Designing a minibinder for a copper-binding protein from Rhodobacterales

The target is a copper-binding protein from Rhodobacterales, or possibly one domain of it: MTIYRLALAATFALCAAATSAHEYRLGDLVIDHPMAFETANTAMSGGGYLTIVNEGETPDRLVAVRADFPKVMLHGTEEKDGVARMFHVDGIDIPAGESVALEPGGLHVMFMGLRDDPFEVGETFSATLVFEQAGEVDVVFNVEARDGSHGAGMDHSGHDATH

The starting minibinder: QLLDIKLKLLGSNEKNQILEFRRIPGTDSVILTISYKKEGKEYIFTFDDLKGITPDNFDIDDFIKLIKSGKYELSSFKVQ

Computed backbone of the complex, before any changes:
């Protein structure tokens, strides 16, 4: 692979400075693939997703996410019979030896107050994950295109004539 | 006003809220129901005919501002 991969890597170097690790470690916890999807210009908030693997023998709990947004909350989502039901959660349990995914249609971080500053593909932002036992870890969320991942579908179905 | 009181109730109970987004089939319209329980009562706010509002893009504080400006309208309020 030639200089053109390095030129794309130079473009990615702006992203790579922000994505120097898509896997993060805090004690026995592994945080994998912090990411968000691009948002429409009018979005008031954006969802954040990641996977937490507890390789240790002690259970832990994600109790907060801090980031440079007016408000950041942990939410659960359930869908049944065409209704999406969303609610706040105080924390996310990470049992010893288990993996917990924050993913569309389930648990997620909500970054609020975007106010005409939408998430754009290739953008990154920092956040601090706060765990009850292991403490804090700084991670970088990468903004990705929704077409590369299957989302809840509501954003695309509102735009496209059919899906 | 009575609307101002209802919006203050809505804005001050965010962590206890359950939000239900019902998409109307064949349209881009959503019915949003926001409910919470406090002191043995259930408070229910319904907003009909919302467009472009999803779980992924909702912010209660900005939503309240849009109601105050007239962009969205509270369709019903119920305490039970």
């Amino acid at each position: 692979m030639t200089i053109y991969r390095l030129a794309l890597a130079a473009t990615f170097a702006l992203c790579a400075a922000a994505t120097s690790a898509h896997e993060y470690r805090l004690g026995d916890l592994v945080i994998d693939h912090p990411m968000a999807f691009e948002t429409a210009n009018t979005a008031m908030s954006g969802g954040g997703y990641l996977t937490i693997v507890n390789e240790g023998e002690t259970p832990d709990r994600l109790v907060a996410v801090r980031a440079d947004f007016p408000k950041v909350m942990l939410h659960g989502t359930e869908e049944k019979d065409g209704v999406a039901r969303m609610f706040h959660v105080d924390g996310i349990d990470i049992p010893a030896g288990e993996s917990v995914a924050l993913e569309p249609g389930g648990l997620h971080v909500m970054f609020m107050g975007l106010r005409d500053d939408p998430f754009e593909v290739g953008e990154t932002f920092s956040a601090t994950l706060v765990f009850e036992q292991a403490g804090e870890v700084d991670v970088v969320f990468n903004v990705e295109a929704r077409d590369g991942s299957h989302g809840a579908g509501m954003d695309h179905s509102g735009h496209d004539a059919t899906h | 006003q009575l609307l101002d009181i209802k919006l203050k109730l809505l804005g001050s109970n965010e962590k206890n809220q359950i939000l239900e987004f019902r998409r109307i089939p064949g349209t881009d319209s959503v019915i949003l129901t926001i409910s919470y329980k406090k002191e043995g009562k259930e408070y229910i706010f319904t907003f009909d005919d919302l467009k472009g509002i999803t779980p992924d893009n909702f912010d209660i504080d900005d939503f309240i501002k849009l109601i105050k400006s007239g962009k969205y309208e509270l369709s019903s309020f119920k305490v039970q």

All structures and changes in binding described here were computed, not measured.

The first variant, Leu19Tyr in the binder's first strand, improved predicted binding. Like leucine, tyrosine lay against target Met86 and paired with it through a backbone hydrogen bond. New packing appeared elsewhere: binder Phe21, Pro55 and Phe58 against target Ala84, Thr77 and Met86, respectively. The larger ring may have helped seat these neighbors. This became the running best.

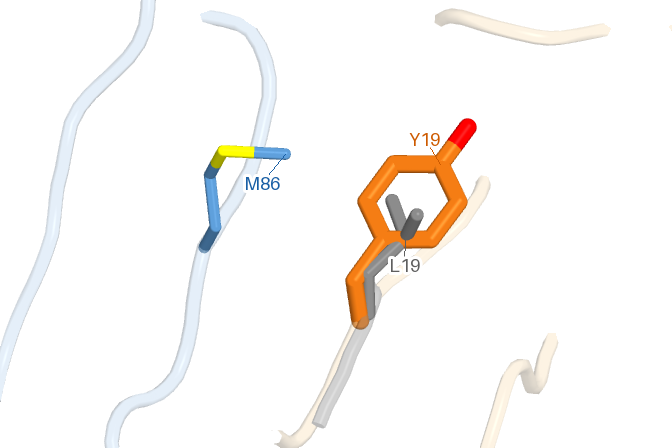
Leu19Tyr beside target Met86, with the old side chain gray, the new one orange and target residues blue. Each close-up shows one of several predicted models, with close polar atoms joined by dashes; the text follows the consensus of the predictions, so the two can differ.

Lys15Gln, in the first helix, was expected to reduce affinity. Lysine had rested against target His88, whereas glutamine only grazed His88 and Met73, perhaps because it is shorter. Lys15 stayed.

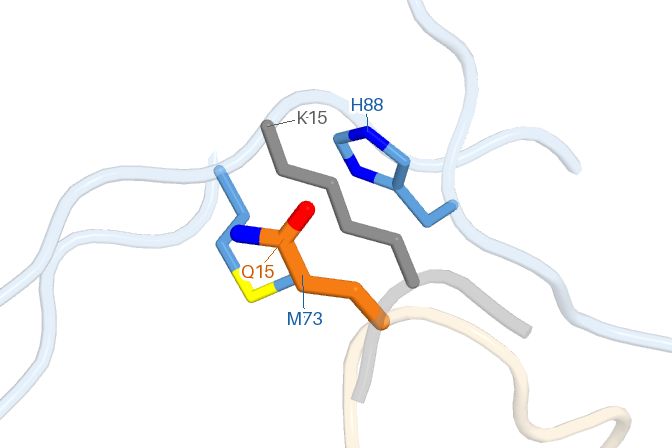
Lys15Gln with target Met73 and His88.

Combining Ile18Thr, Asp56Gln and Asp61Gln weakened the modelled interaction. Threonine preserved the packing on target Arg85. In the binder's loop, Gln56 traded hydrogen bonds with target Gly47 and Tyr49 for a backbone bond to Ser45. In the second helix, neutral Gln61 lost the salt bridge to target Lys71. Either change could have mattered, and none of the mutations was kept.

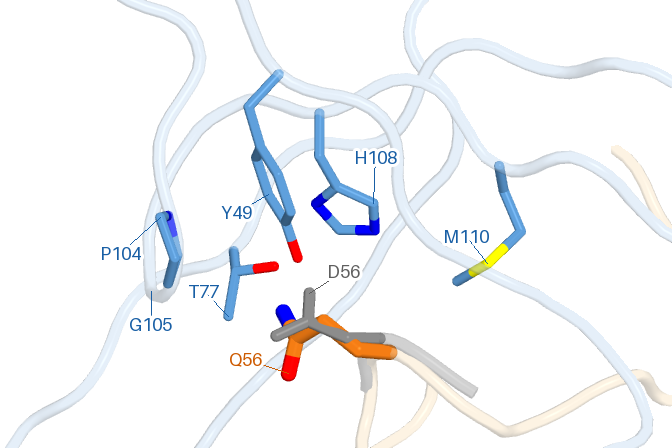
Asp56Gln with target residues including Tyr49, His108 and Met110.

With Gln17Leu and Asp62Thr, the design was more likely to bind, by the model. Loop position 17 only brushed target Met86 and Phe87 before and after, and helix position 62 still packed against target Met44. Binder Asn57 exchanged a backbone bond to Ser45 for one to Met44 and settled against Ala43, while binder Phe58 left Met86. Uncharged threonine may suit a methionine neighbor better than aspartate does, although neither mutation was tried alone. Both entered the running best.

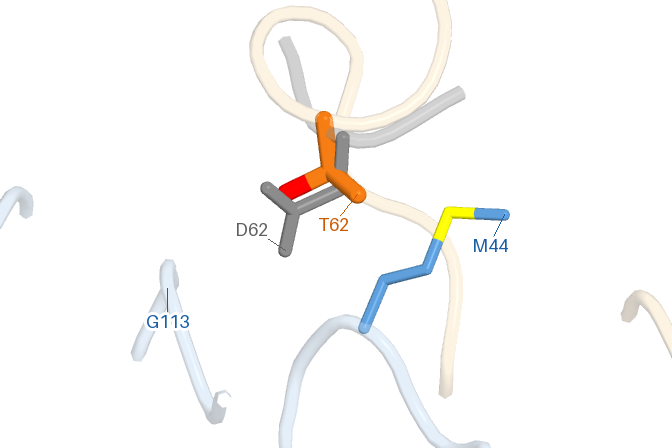
Asp62Thr with target Met44 and Gly113.

Asp56Glu left predicted binding essentially unchanged. The longer acid kept the backbone bond to target Ser45 and gave up the hydrogen bond to Tyr49, but bonded to the backbones of Gly47 and Gly105. Binder Asn57 also regained its bond to Ser45. The gains and loss apparently balanced, and Asp56 remained.

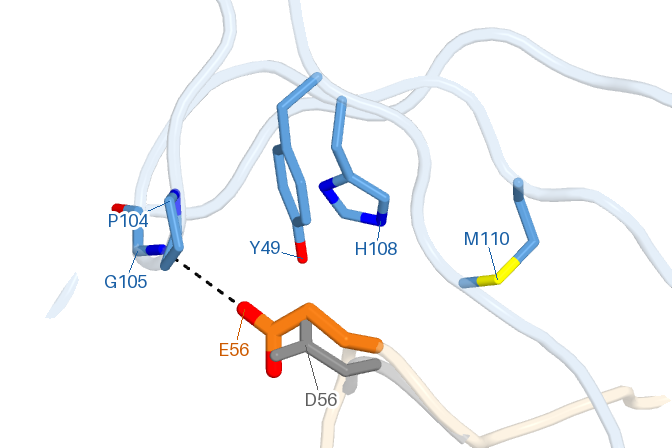
Asp56Glu with target residues including Tyr49 and Gly105.

The variant carrying Lys15Met and Phe21Pro was expected to be a far weaker binder. It could not be placed reliably on the target, so its contacts are unknown. Lys15 had leaned on target His88, while Phe21 had covered Ala84 and Met86 and formed a backbone bond with Ala84. Proline lacks both the aromatic ring and a backbone NH, so it plausibly disrupted the strand pairing, though Met15 may have contributed. Both mutations were dropped.

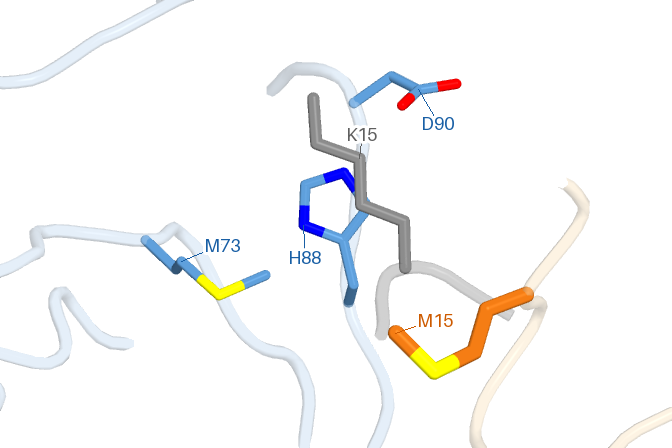
Lys15Met laid onto the earlier design's pose, with target Met73, His88 and Asp90.

Glu14Gln together with Lys65Glu made little difference to predicted affinity. Gln14 replaced a salt bridge to target Lys71 with a hydrogen bond and lost its packing on Lys71 and Met73. Glu65, in the second helix, removed a positive charge from beside target Arg115 but found no lasting partner. Relief of repulsion may have offset the losses. The running best stood.

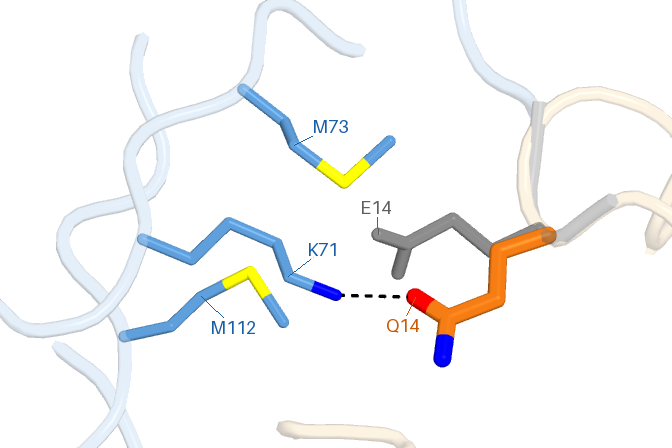
Glu14Gln with target Lys71, Met73 and Met112.

When Lys65Glu was instead joined by Ile5Glu and Gly11Ser, the modelled interaction got stronger. This time Glu65 formed a salt bridge with target Arg115, although binder Glu20 lost one with Arg85. Positions 5 and 11, in the first helix, had no persistent target contact before or after. Turning repulsion into attraction is an appealing explanation, but the helix mutations could have helped indirectly, for example through serine's greater helical tendency than glycine's. All three were carried forward.

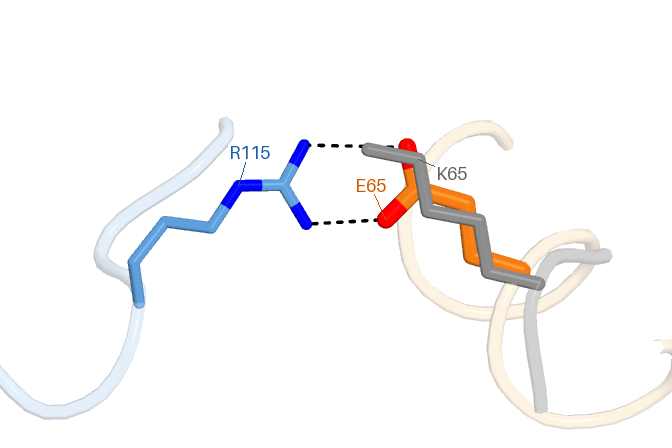
Lys65Glu with target Arg115.

Glu14Leu, Asp56Ser and Asn57His together reduced predicted binding. Leu14 could not form the salt bridge to target Lys71 and scarcely reached Met73. Ser56 lost the bond to target Tyr49 while gaining bonds to Asp155. His57 kept asparagine's contacts, adding packing on target Thr39 and another bond to Ser45. Meanwhile, binder Phe21 and Pro55 slipped off Ala84, and Pro55 also off Thr77. The new contacts seemingly did not repay these losses, and the variant was set aside.

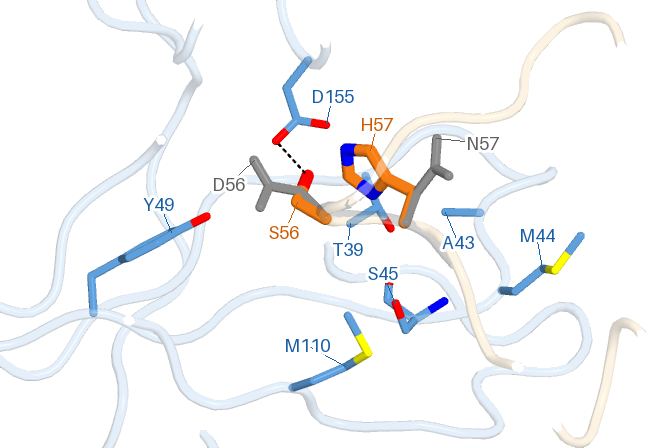
Asp56Ser and Asn57His with target residues including Thr39, Ser45, Tyr49 and Asp155.

Pairing Phe21Leu with Asn57Glu made the design much less likely to bind, by the model. No dependable bound structure emerged. Leucine may have covered target Ala84 and Met86 less well than phenylalanine, or a charged glutamate may have fitted poorly where Asn57 met target Ala43, Met44 and Ser45. Neither was retained.

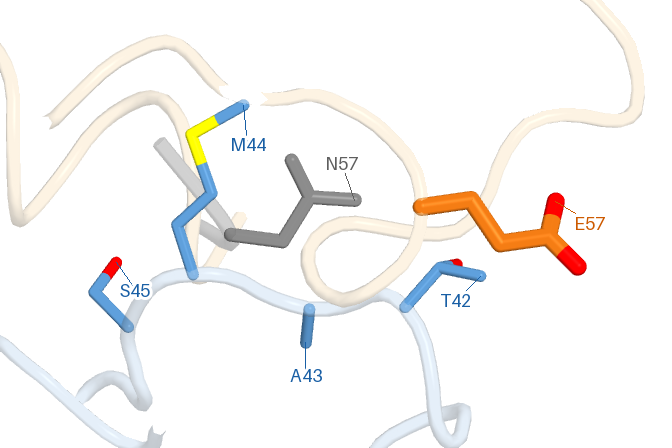
Asn57Glu laid onto the earlier design's pose, with target Thr42, Ala43, Met44 and Ser45.

Predicted binding stayed about the same with Arg22Asn. Both side chains at this strand position lay against target Val83, suggesting that the contact needed neither arginine's length nor its charge. The running best kept Arg22.

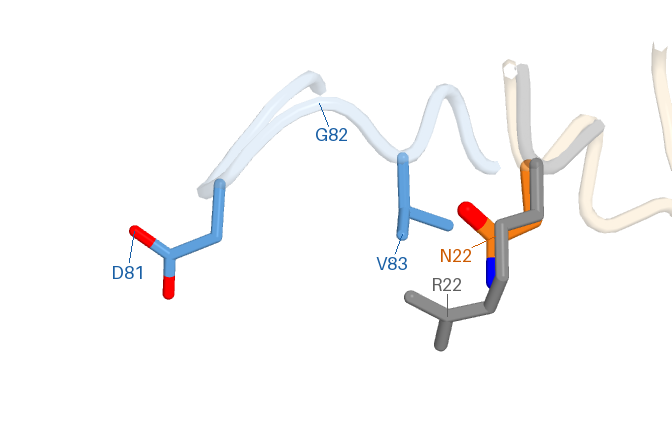
Arg22Asn with target Asp81, Gly82 and Val83.

Pro55Ile plus Thr62Lys was expected to reduce affinity sharply, and the variant's position on the target was uncertain. Pro55 had nestled against target Thr77, Ala84 and Met86, and Thr62 had packed on Met44 and by now also hydrogen-bonded to Arg115. Removing proline may have loosened the loop, while lysine could have been repelled by Arg115. Both were discarded.

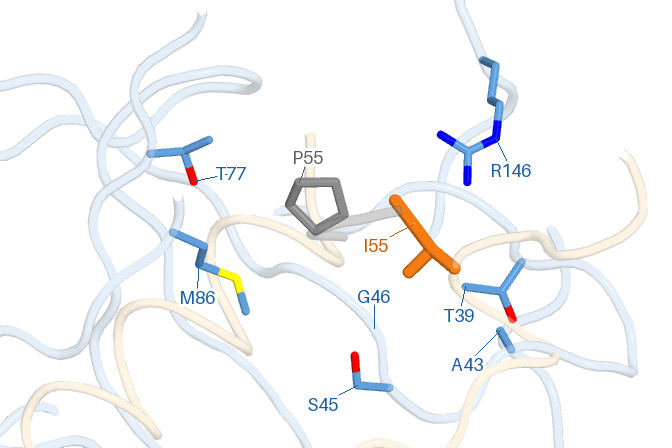
Pro55Ile laid onto the earlier design's pose, with target residues including Thr77 and Met86.

The modelled interaction became much weaker with Phe58Arg and Asp61Ile. Arg58 lay against target Met86 but lacked Phe58's backbone bond to Ser45, and Ile61 forfeited the salt bridge to target Lys71. Binder Phe21 and Pro55 again left Ala84, and Pro55 left Thr77, suggesting a wider disturbance. The running best was unaltered.

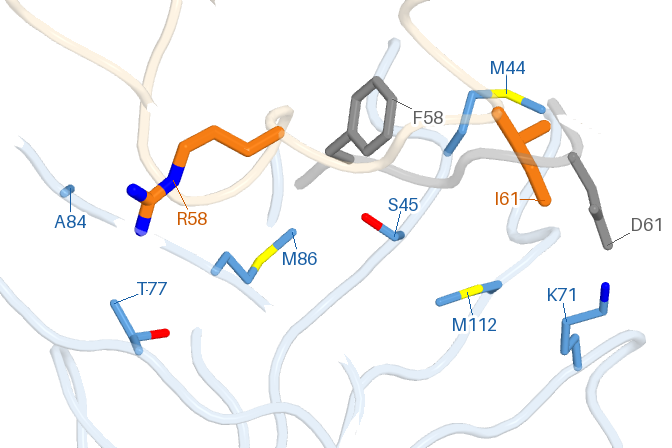
Phe58Arg and Asp61Ile with target residues including Ser45, Lys71 and Met86.

Ile60Phe, in the second helix, greatly reduced predicted binding. Isoleucine had only skimmed target Met112, and phenylalanine made no stable target contact. However, binder Asn57 lost its backbone bonds to Met44 and Ser45, and binder Glu14 left Met73. A restored salt bridge from binder Glu20 to Arg85 and renewed packing of Phe58 on Met86 did not compensate. The bulky ring probably shifted the adjoining loop, and Ile60 was retained.

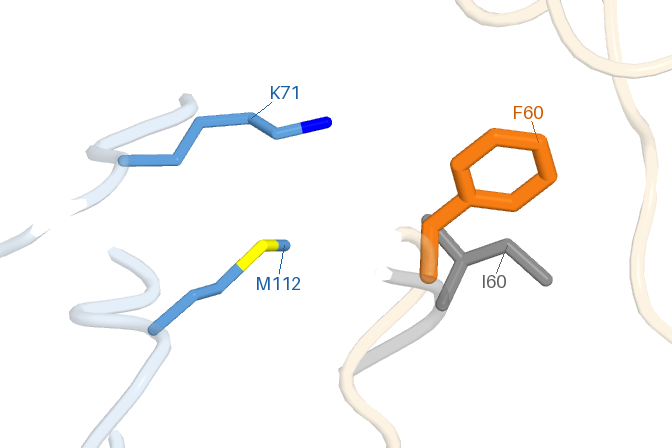
Ile60Phe with target Lys71 and Met112.

Asn57Tyr was expected to give a much weaker binder, and yielded no trustworthy complex. Asparagine had tucked against target Ala43 while pairing with the Met44 and Ser45 backbones. Tyrosine may have been too large for that arrangement, although histidine had preserved those contacts. It was not adopted.

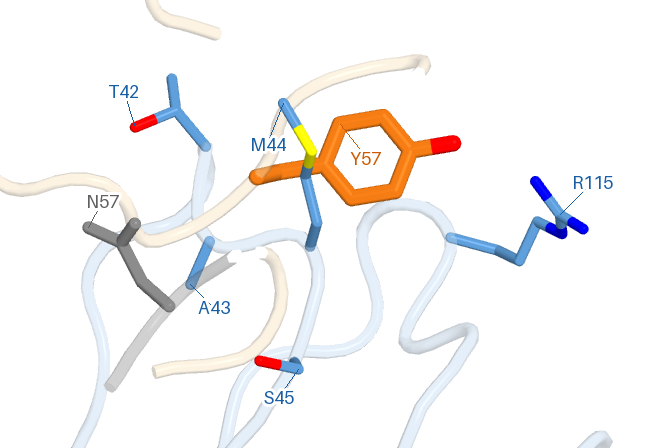
Asn57Tyr laid onto the earlier design's pose, with target Thr42, Ala43, Met44, Ser45 and Arg115.

The best design overall carried Ile5Glu, Gly11Ser, Gln17Leu, Leu19Tyr, Asp62Thr and Lys65Glu. It had a confidently modelled interface and was expected to be a far stronger binder than the starting design.

Its sequence: QLLDEKLKLLSSNEKNLIYEFRRIPGTDSVILTISYKKEGKEYIFTFDDLKGITPDNFDIDTFIELIKSGKYELSSFKVQ

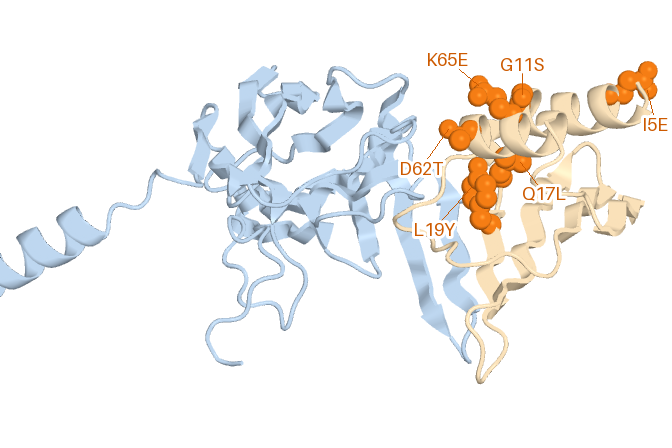
The final complex, with the target pale blue, the binder pale orange and side chains that differ from the start as orange spheres.

For this target, the predictions favor a binder strand that pairs with target Ala84 and Met86, with aromatic Tyr19 and Phe21, and a loop that follows target Ala43 to Ser45, with Pro55, a compact neutral Asn57 and Phe58. They also favor acids at binder positions 14 and 61 facing target Lys71, and at 65 facing Arg115. Lysine suits position 15 against target His88, and small, uncharged threonine suits position 62 against Met44. Position 56 tolerates either acid, and position 22 tolerates asparagine.

The predictions argue against bulky aromatics at binder positions 57 and 60, and against glutamine at 15. Proline in the pairing strand, positive charge near target Arg115 and removal of the acids facing Lys71 also look unfavorable, though these lessons, like the preferences at 21, 55, 58, 62 and 65, rest on combined mutations.